Mutations in a nanobody against a TfoX N-terminal domain-containing protein

Target, a TfoX N-terminal domain-containing protein: MLLGPVVPRGMFGGWGFFLDGTMIALVAGEALYLKTDATTRPRFEAAGSEAFVYRSRKGPVAMSYWRAPAGSEADPGAMLPWAELAVAAARRAATRKASRQQR

Starting nanobody, numbered sequentially: QVQLVESGGGLVQPGGSLRLSCAASGFTLSNSAMTWVRQAPGKGPEWIAVIVKGLITYRTDSTKGRFTISRDNAKNTLYLQMTSLKPEDTALYYCAKFRGGGGPFDFDYRGPGTQVTVSS

Predicted structure:
């Protein structure tokens, strides 16, 4: 529920929400998508969610942002556990990026 | 026809509390990405918090835990509960609806704001 400093930016015809330079969520159309990775994706799959698909010139590209599960969008309490998974996935991605830039 | 009207501001002592309201008409708040923004004299605007669906985010750690954004869908009203107020919180507070694909303060709609003044 309470996420750290988050910066909204217009993108994908909607909004991306960035924590420390990594997008943790995006809104496209009227759907909310949350950052995932290999660790968290099975939970989203089990909840019946689906990946955001970006339409590129070379065809569709599934992104590591999965639709917030049904019922989670109803209130902040229902959303909180899913938002925490998104933050954790984003932090792992940022850690992997920082490690590649170390000497 | 779209209107956002803030209320609940005023003069309060440090440590006090205020609850700001933002009544919306002409669109449905629950379908929109909504935010509270504050602007102190001589400073640029500052995001406080965003609500979109059930997702709530905060711009700065110094206000999370003290400021809580919420929404009453039946009343089509957005709230900002402010506690432990500090002189640094003195600003014009307004609510706004994000514009899809726009810049950081490129809103579809914003209200005129309500003044909060925290002074000993």

All structures and binding outcomes here were predicted, and none was measured.

Design 1 combined p.Phe98Leu, p.Gly102Ser and p.Phe105Val in CDR3 and was expected to enhance affinity greatly. Leu98 kept the contact with target Trp15, while Val105 settled against target Pro8, where Phe105 had lacked a steady partner. Ser102 only grazed the surface, but its neighbours Gly101 and Gly103 gained backbone hydrogen bonds to target Met11 and Gly10, respectively. Smaller hydrophobic side chains may have let the loop lie closer. This design became the template.

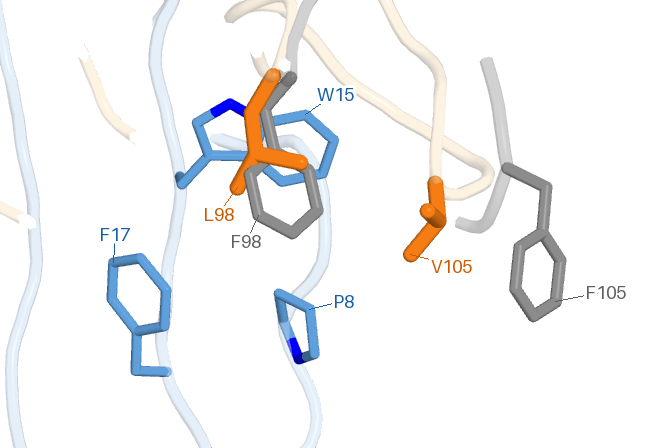
Mutations p.Phe98Leu and p.Phe105Val beside target Pro8, Trp15 and Phe17, with old side chains gray, new ones orange and target residues blue. Here and below, any dashes link polar atoms that lie close in one sampled model; the text counts only contacts that most of the models share.

Design 2 added p.Thr28Ile and p.Ala33Ile in CDR1 and p.Thr57Leu in CDR2, leaving predicted affinity about unchanged. Position 28 stayed off the interface. Ile33 newly reached target Trp15 and Val27, and Leu57 added target Phe17 to threonine's partners, Leu3 and Val6. Losses elsewhere, including binder Val52's contact with Phe17 and the Gly101 hydrogen bond, may have offset these gains. The template was kept.

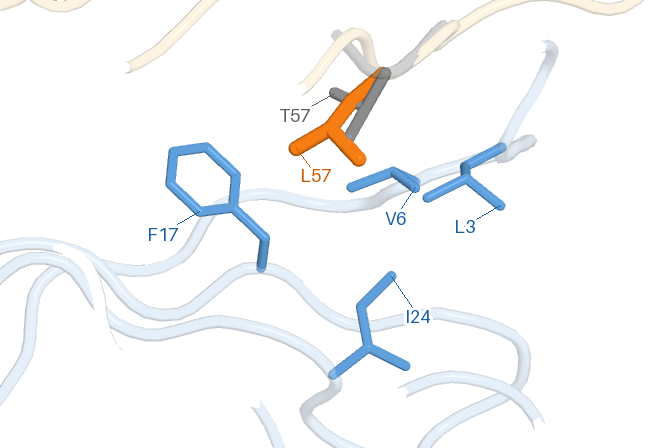
Mutation p.Thr57Leu with target Leu3, Val6, Phe17 and Ile24.

In design 3, p.Asn31Gly, p.Ile56Pro and p.Thr57Val were expected to reduce affinity. Position 31 had no steady contact either way. Pro56 kept target Pro76 but lost Leu2, and Val57 traded target Leu3 for Phe17. Backbone hydrogen bonds from binder Gly54, Arg99 and Gly103 also disappeared, suggesting that both CDR2 and CDR3 had shifted.

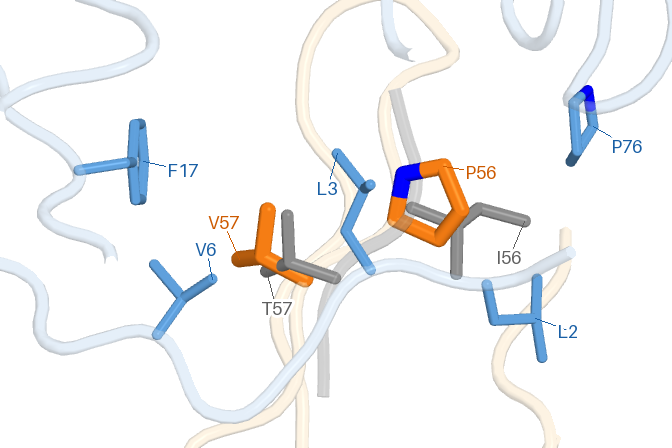
Mutations p.Thr57Val and p.Ile56Pro near target Leu2, Leu3, Val6, Phe17 and Pro76.

Design 4 carried p.Lys53Val, p.Leu55Phe, p.Arg59Phe and p.Val105Tyr, and a large reduction in affinity was expected. No reliable binding pose emerged. In the template, Lys53 had hydrogen-bonded to the backbone of target Glu30 and Leu55 had rested on target Leu32 and Met79. Valine could not supply that bond, and the new aromatic rings may have been too bulky.

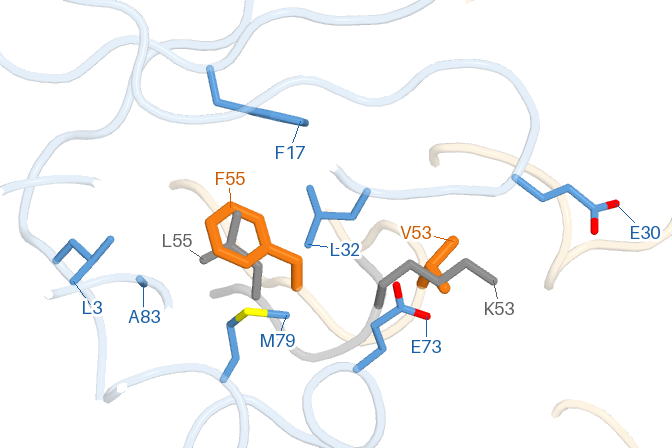
Mutations p.Leu55Phe and p.Lys53Val among target Glu30, Leu32, Glu73 and Met79.

With p.Val52Met, p.Thr57Asp and p.Asp106Glu, design 5 was expected to reduce affinity sharply. Its placement on the target was uncertain. Val52 had lain against target Phe17 and Val27, and Thr57 against Leu3 and Val6, while Asp106 had no steady partner. Putting a carboxylate at position 57, among nonpolar residues, was one plausible cost.

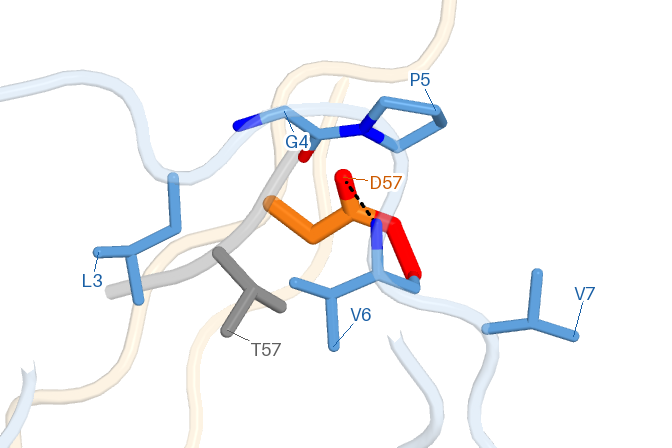
Mutation p.Thr57Asp along target Leu3 through Val7.

Design 6 introduced p.Gly54Asn, p.Tyr58Lys and p.Gly103Ala, which greatly reduced predicted affinity. Asn54 hydrogen-bonded to the target backbone at Ser72, Glu73 and Asp75, where glycine had bonded only to Glu73. However, Lys58 gave up tyrosine's packing along target Leu2 through Pro5, keeping just the backbone bond to Val6. The bond to target Gly10 moved from binder position 103 to Ser102. Losing the aromatic surface may have outweighed the polar gains.

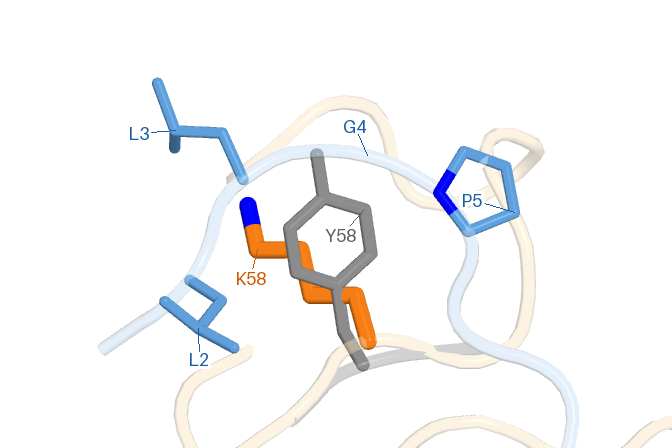
Mutation p.Tyr58Lys beside target Leu2, Leu3, Gly4 and Pro5.

For design 7, p.Leu55Ile, p.Arg59Met and p.Gly100Val were expected to reduce affinity substantially. The complex could not be modelled with confidence. Arg59 had touched target Val7, and Gly100 had skimmed Gly13 through Trp15. Branching close to the backbone may have fitted poorly at position 100, or at position 55 against target Leu32 and Met79.

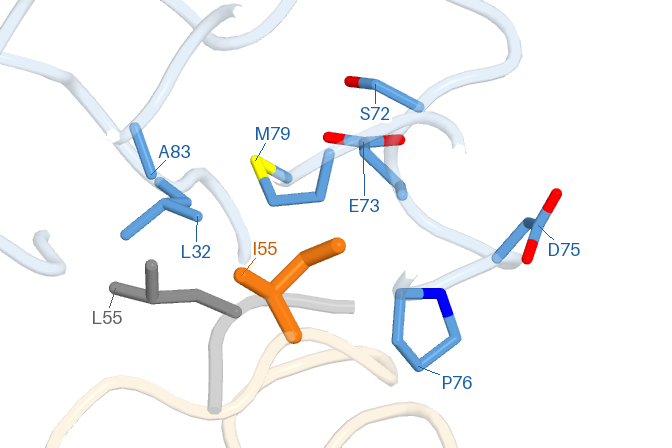
Mutation p.Leu55Ile, laid onto the template's pose, near target Leu32, Glu73, Pro76 and Met79.

Design 8 brought together p.Thr28Ile, p.Thr57Leu, p.Arg99Glu and p.Asp106Gly and was expected to enhance affinity. Leu57 added target Phe17 to its contacts with Leu3 and Val6, while binder Trp47, Val52 and Leu55 gained target Val6, Leu32 and Leu3, respectively. This wider hydrophobic packing may have compensated for losses that included the backbone bonds from Arg99 to target Trp15 and from Gly54 to target Glu73. Positions 28 and 106 made no steady contact. Since design 2 had also contained Leu57, that mutation could not take the credit alone. All four mutations were carried into the new template.

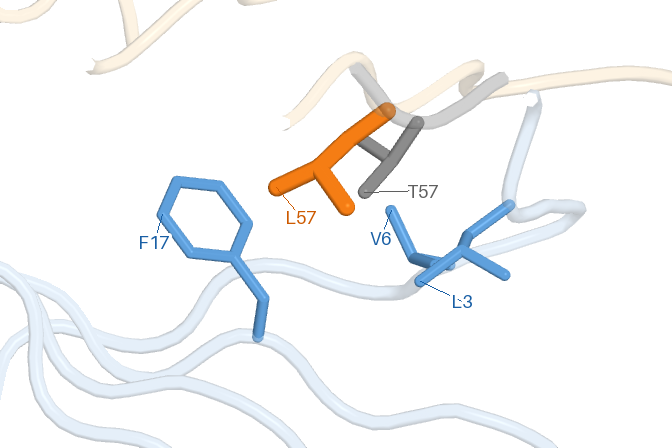
Mutation p.Thr57Leu against target Leu3, Val6 and Phe17.

Design 9 applied p.Leu57Trp, p.Tyr58Leu and p.Gly101Pro to this template, with a steep reduction in affinity expected. It yielded no dependable pose. Tryptophan may have overfilled Leu57's site, leucine removed the ring that had met target Leu2, and proline may have constrained CDR3 where Gly101 had brushed the target.

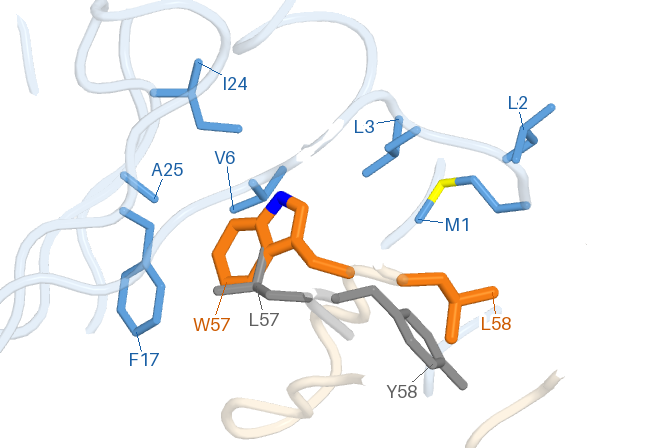
Mutations p.Leu57Trp and p.Tyr58Leu with target Leu2, Leu3, Val6 and Phe17.

The mutations of design 10, p.Val52Leu, p.Gly54Val, p.Arg59Trp and p.Glu99Ser, were expected to reduce affinity greatly. Yet Leu52 added target Phe17, Val54 pressed on a patch around target Glu73 that glycine had only grazed, Trp59 covered target Val6, Pro8 and Phe17, and Ser99 hydrogen-bonded to target Trp15. Binder Trp47 traded Val6 for Trp15, and Val105 lost Pro8. The contacts did not readily explain so large a decline.

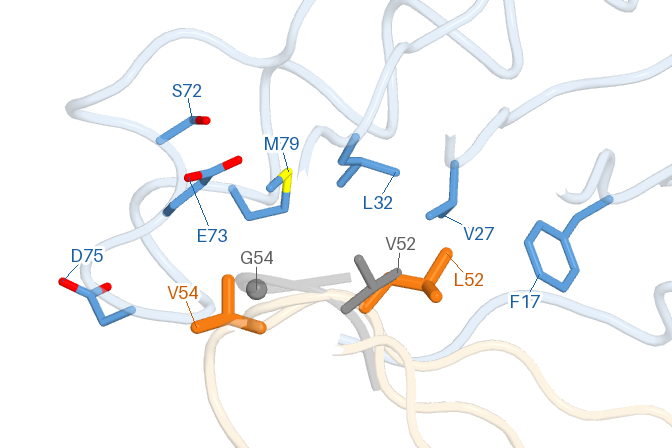
Mutations p.Gly54Val and p.Val52Leu among target Phe17, Val27, Leu32, Glu73 and Met79.

Design 11 contained p.Leu55Ile, p.Ile56Leu, p.Tyr58Arg and p.Glu99Gln, and its expected affinity was much reduced. Ile55 lost target Leu3. Positions 56 and 58 both lost their packing on target Leu2 and their backbone bonds to Leu3, with Leu56 touching Met1 instead. Gln99 gained a backbone bond to target Trp15, apparently too little to offset a looser hold on the target's N-terminal loop.

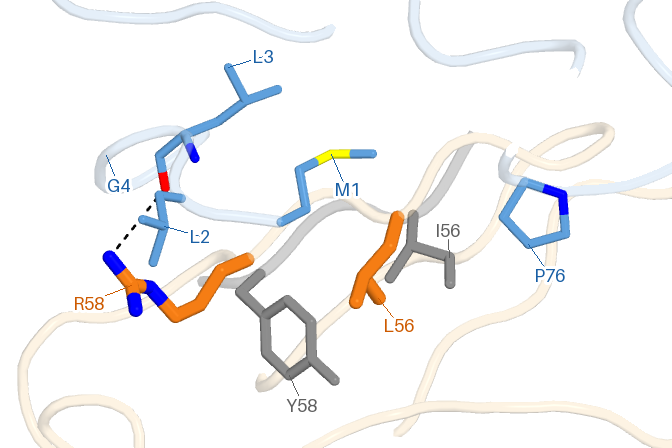
Mutations p.Tyr58Arg and p.Ile56Leu near target Met1, Leu2, Leu3 and Pro76.

In design 12, p.Leu57Val, p.Gly101Asn and p.Val105Ile were expected to reduce affinity sharply. Val57 kept leucine's partners, and Asn101 made firmer contact with target Gly10. Ile105, however, lost target Pro8 and Trp15, and binder Trp47 lost target Val6. Even these modest changes may have unseated part of CDR3.

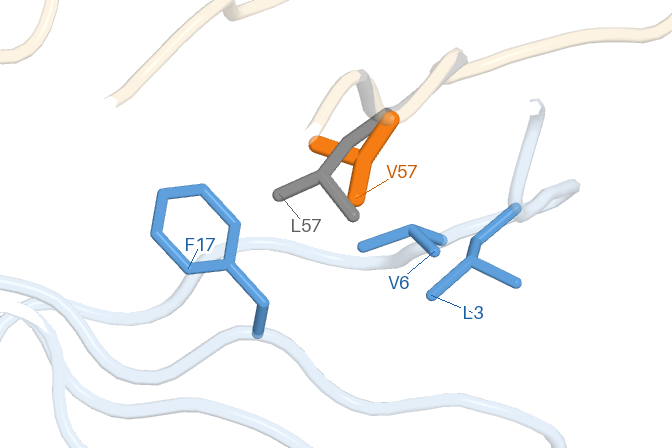
Mutation p.Leu57Val beside target Leu3, Val6 and Phe17.

Design 13 used p.Ala33Val, p.Lys53Ser and p.Gly54Pro, and predicted affinity fell far below the template's. No trustworthy pose was found. Ala33 had only brushed target Val27, so the CDR2 mutations seemed the likelier cause. Serine was probably too short to replace lysine at target Glu30, Leu32 and Glu73, and proline may have distorted the loop.

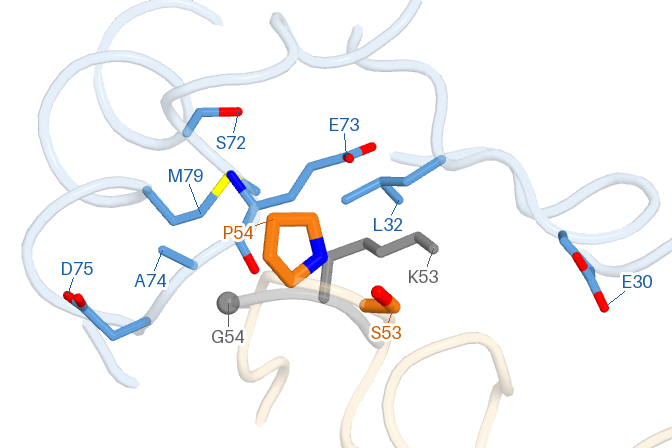
Mutations p.Lys53Ser and p.Gly54Pro, laid onto the template's pose, with target Glu30, Leu32 and Glu73.

Together, p.Leu55Tyr, p.Tyr58His, p.Glu99Asp and p.Gly103Asn in design 14 were expected to reduce affinity greatly. The binding geometry remained unresolved. Positions 99 and 103 had made only glancing contact with target Trp15. Tyrosine may have been too large and polar for Leu55's place among target Leu3, Leu32 and Met79, and His58 offered less nonpolar surface for target Leu2.

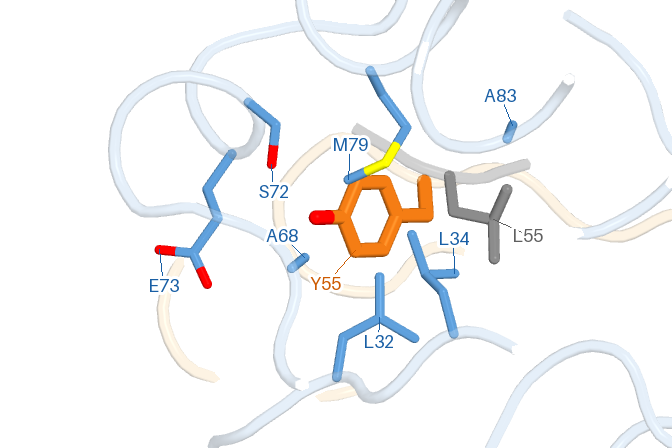
Mutation p.Leu55Tyr, laid onto the template's pose, among target Leu32, Leu34, Met79 and Ala83.

Design 15, with p.Leu98Phe, p.Gly100Val and p.Ser102Arg, was expected to reduce affinity. Phe98 still lay against target Trp15, which Arg102 merely grazed, as serine had. Val100 touched target Gly14 but lacked glycine's backbone bond to Trp15. Binder Val50, Val52 and Leu55 also lost hydrophobic contacts, suggesting that changes in CDR3 had affected the seating of CDR2.

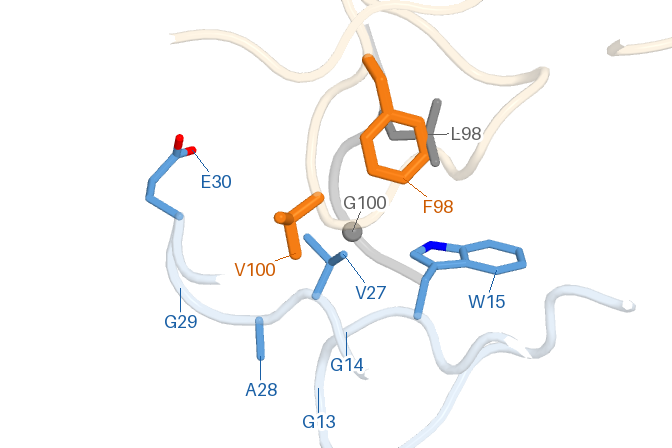
Mutations p.Gly100Val and p.Leu98Phe near target Gly13, Gly14, Trp15 and Val27.

Design 16 combined p.Leu55Ile, p.Arg59Ile, p.Gly100Asp and p.Ser102Thr, for a large expected reduction in affinity. Without a reliable pose, the cause was unclear. Arg59 and Ser102 had been peripheral, so Leu55's packing or Gly100's bond to target Trp15 seemed the likelier loss.

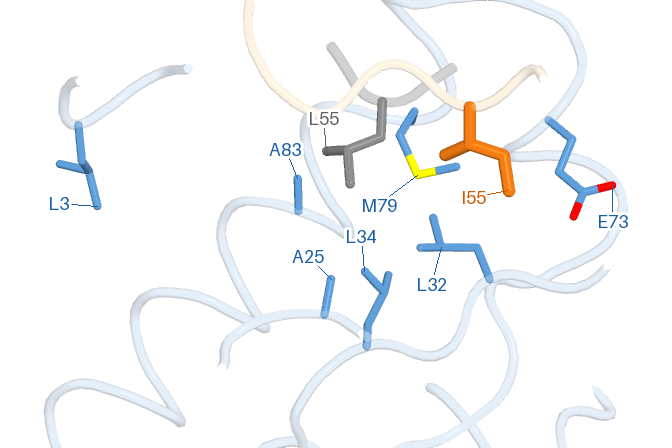
Mutation p.Leu55Ile with target Leu3, Leu32, Leu34 and Met79.

Design 8 was the best overall and was expected to enhance affinity greatly over the starting nanobody. It carried p.Thr28Ile, p.Thr57Leu, p.Phe98Leu, p.Arg99Glu, p.Gly102Ser, p.Phe105Val and p.Asp106Gly, and its interface was predicted with confidence.

Final nanobody: QVQLVESGGGLVQPGGSLRLSCAASGFILSNSAMTWVRQAPGKGPEWIAVIVKGLILYRTDSTKGRFTISRDNAKNTLYLQMTSLKPEDTALYYCAKLEGGSGPVGFDYRGPGTQVTVSS

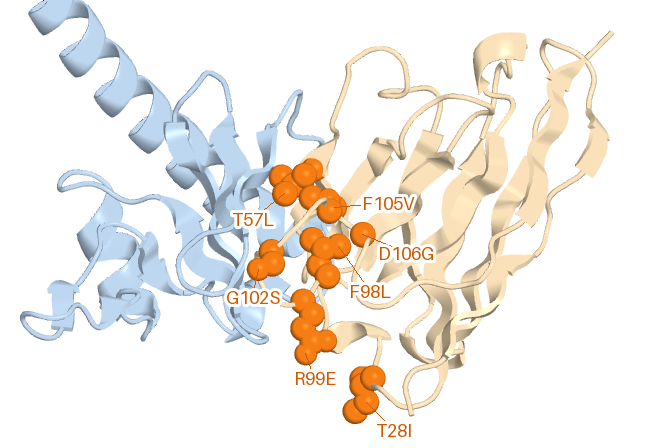
The final complex, with the target pale blue, the binder pale orange and side chains that differ from the start as orange spheres.

The predictions favored a mostly hydrophobic CDR2: Val50 on target Phe17, Val52 on Val27 and Leu32, Leu55 among Leu3, Leu32 and Met79, and Leu57 across Leu3, Val6 and Phe17. Binder Ile56 and the aromatic Tyr58 held the target's N-terminal loop through packing and backbone hydrogen bonds, while the long Lys53 side chain reached the backbone of target Glu30. Framework Trp47 covered target Val6 and Pro8. In CDR3, they favored aliphatic Leu98 and Val105 around target Trp15 and Pro8, with a glycine-rich stretch between them.

The predictions argued against replacing binder Lys53, Leu55, Tyr58 or Arg59, against aspartate, tryptophan or valine at position 57, and against adding side chains to Gly54, Gly100, Gly101 or Gly103. Because every mutation came with others, these were patterns across designs, with no single effect isolated. Overall, they favored moderate nonpolar side chains and flexible loops over added bulk, even where that bulk made new contacts.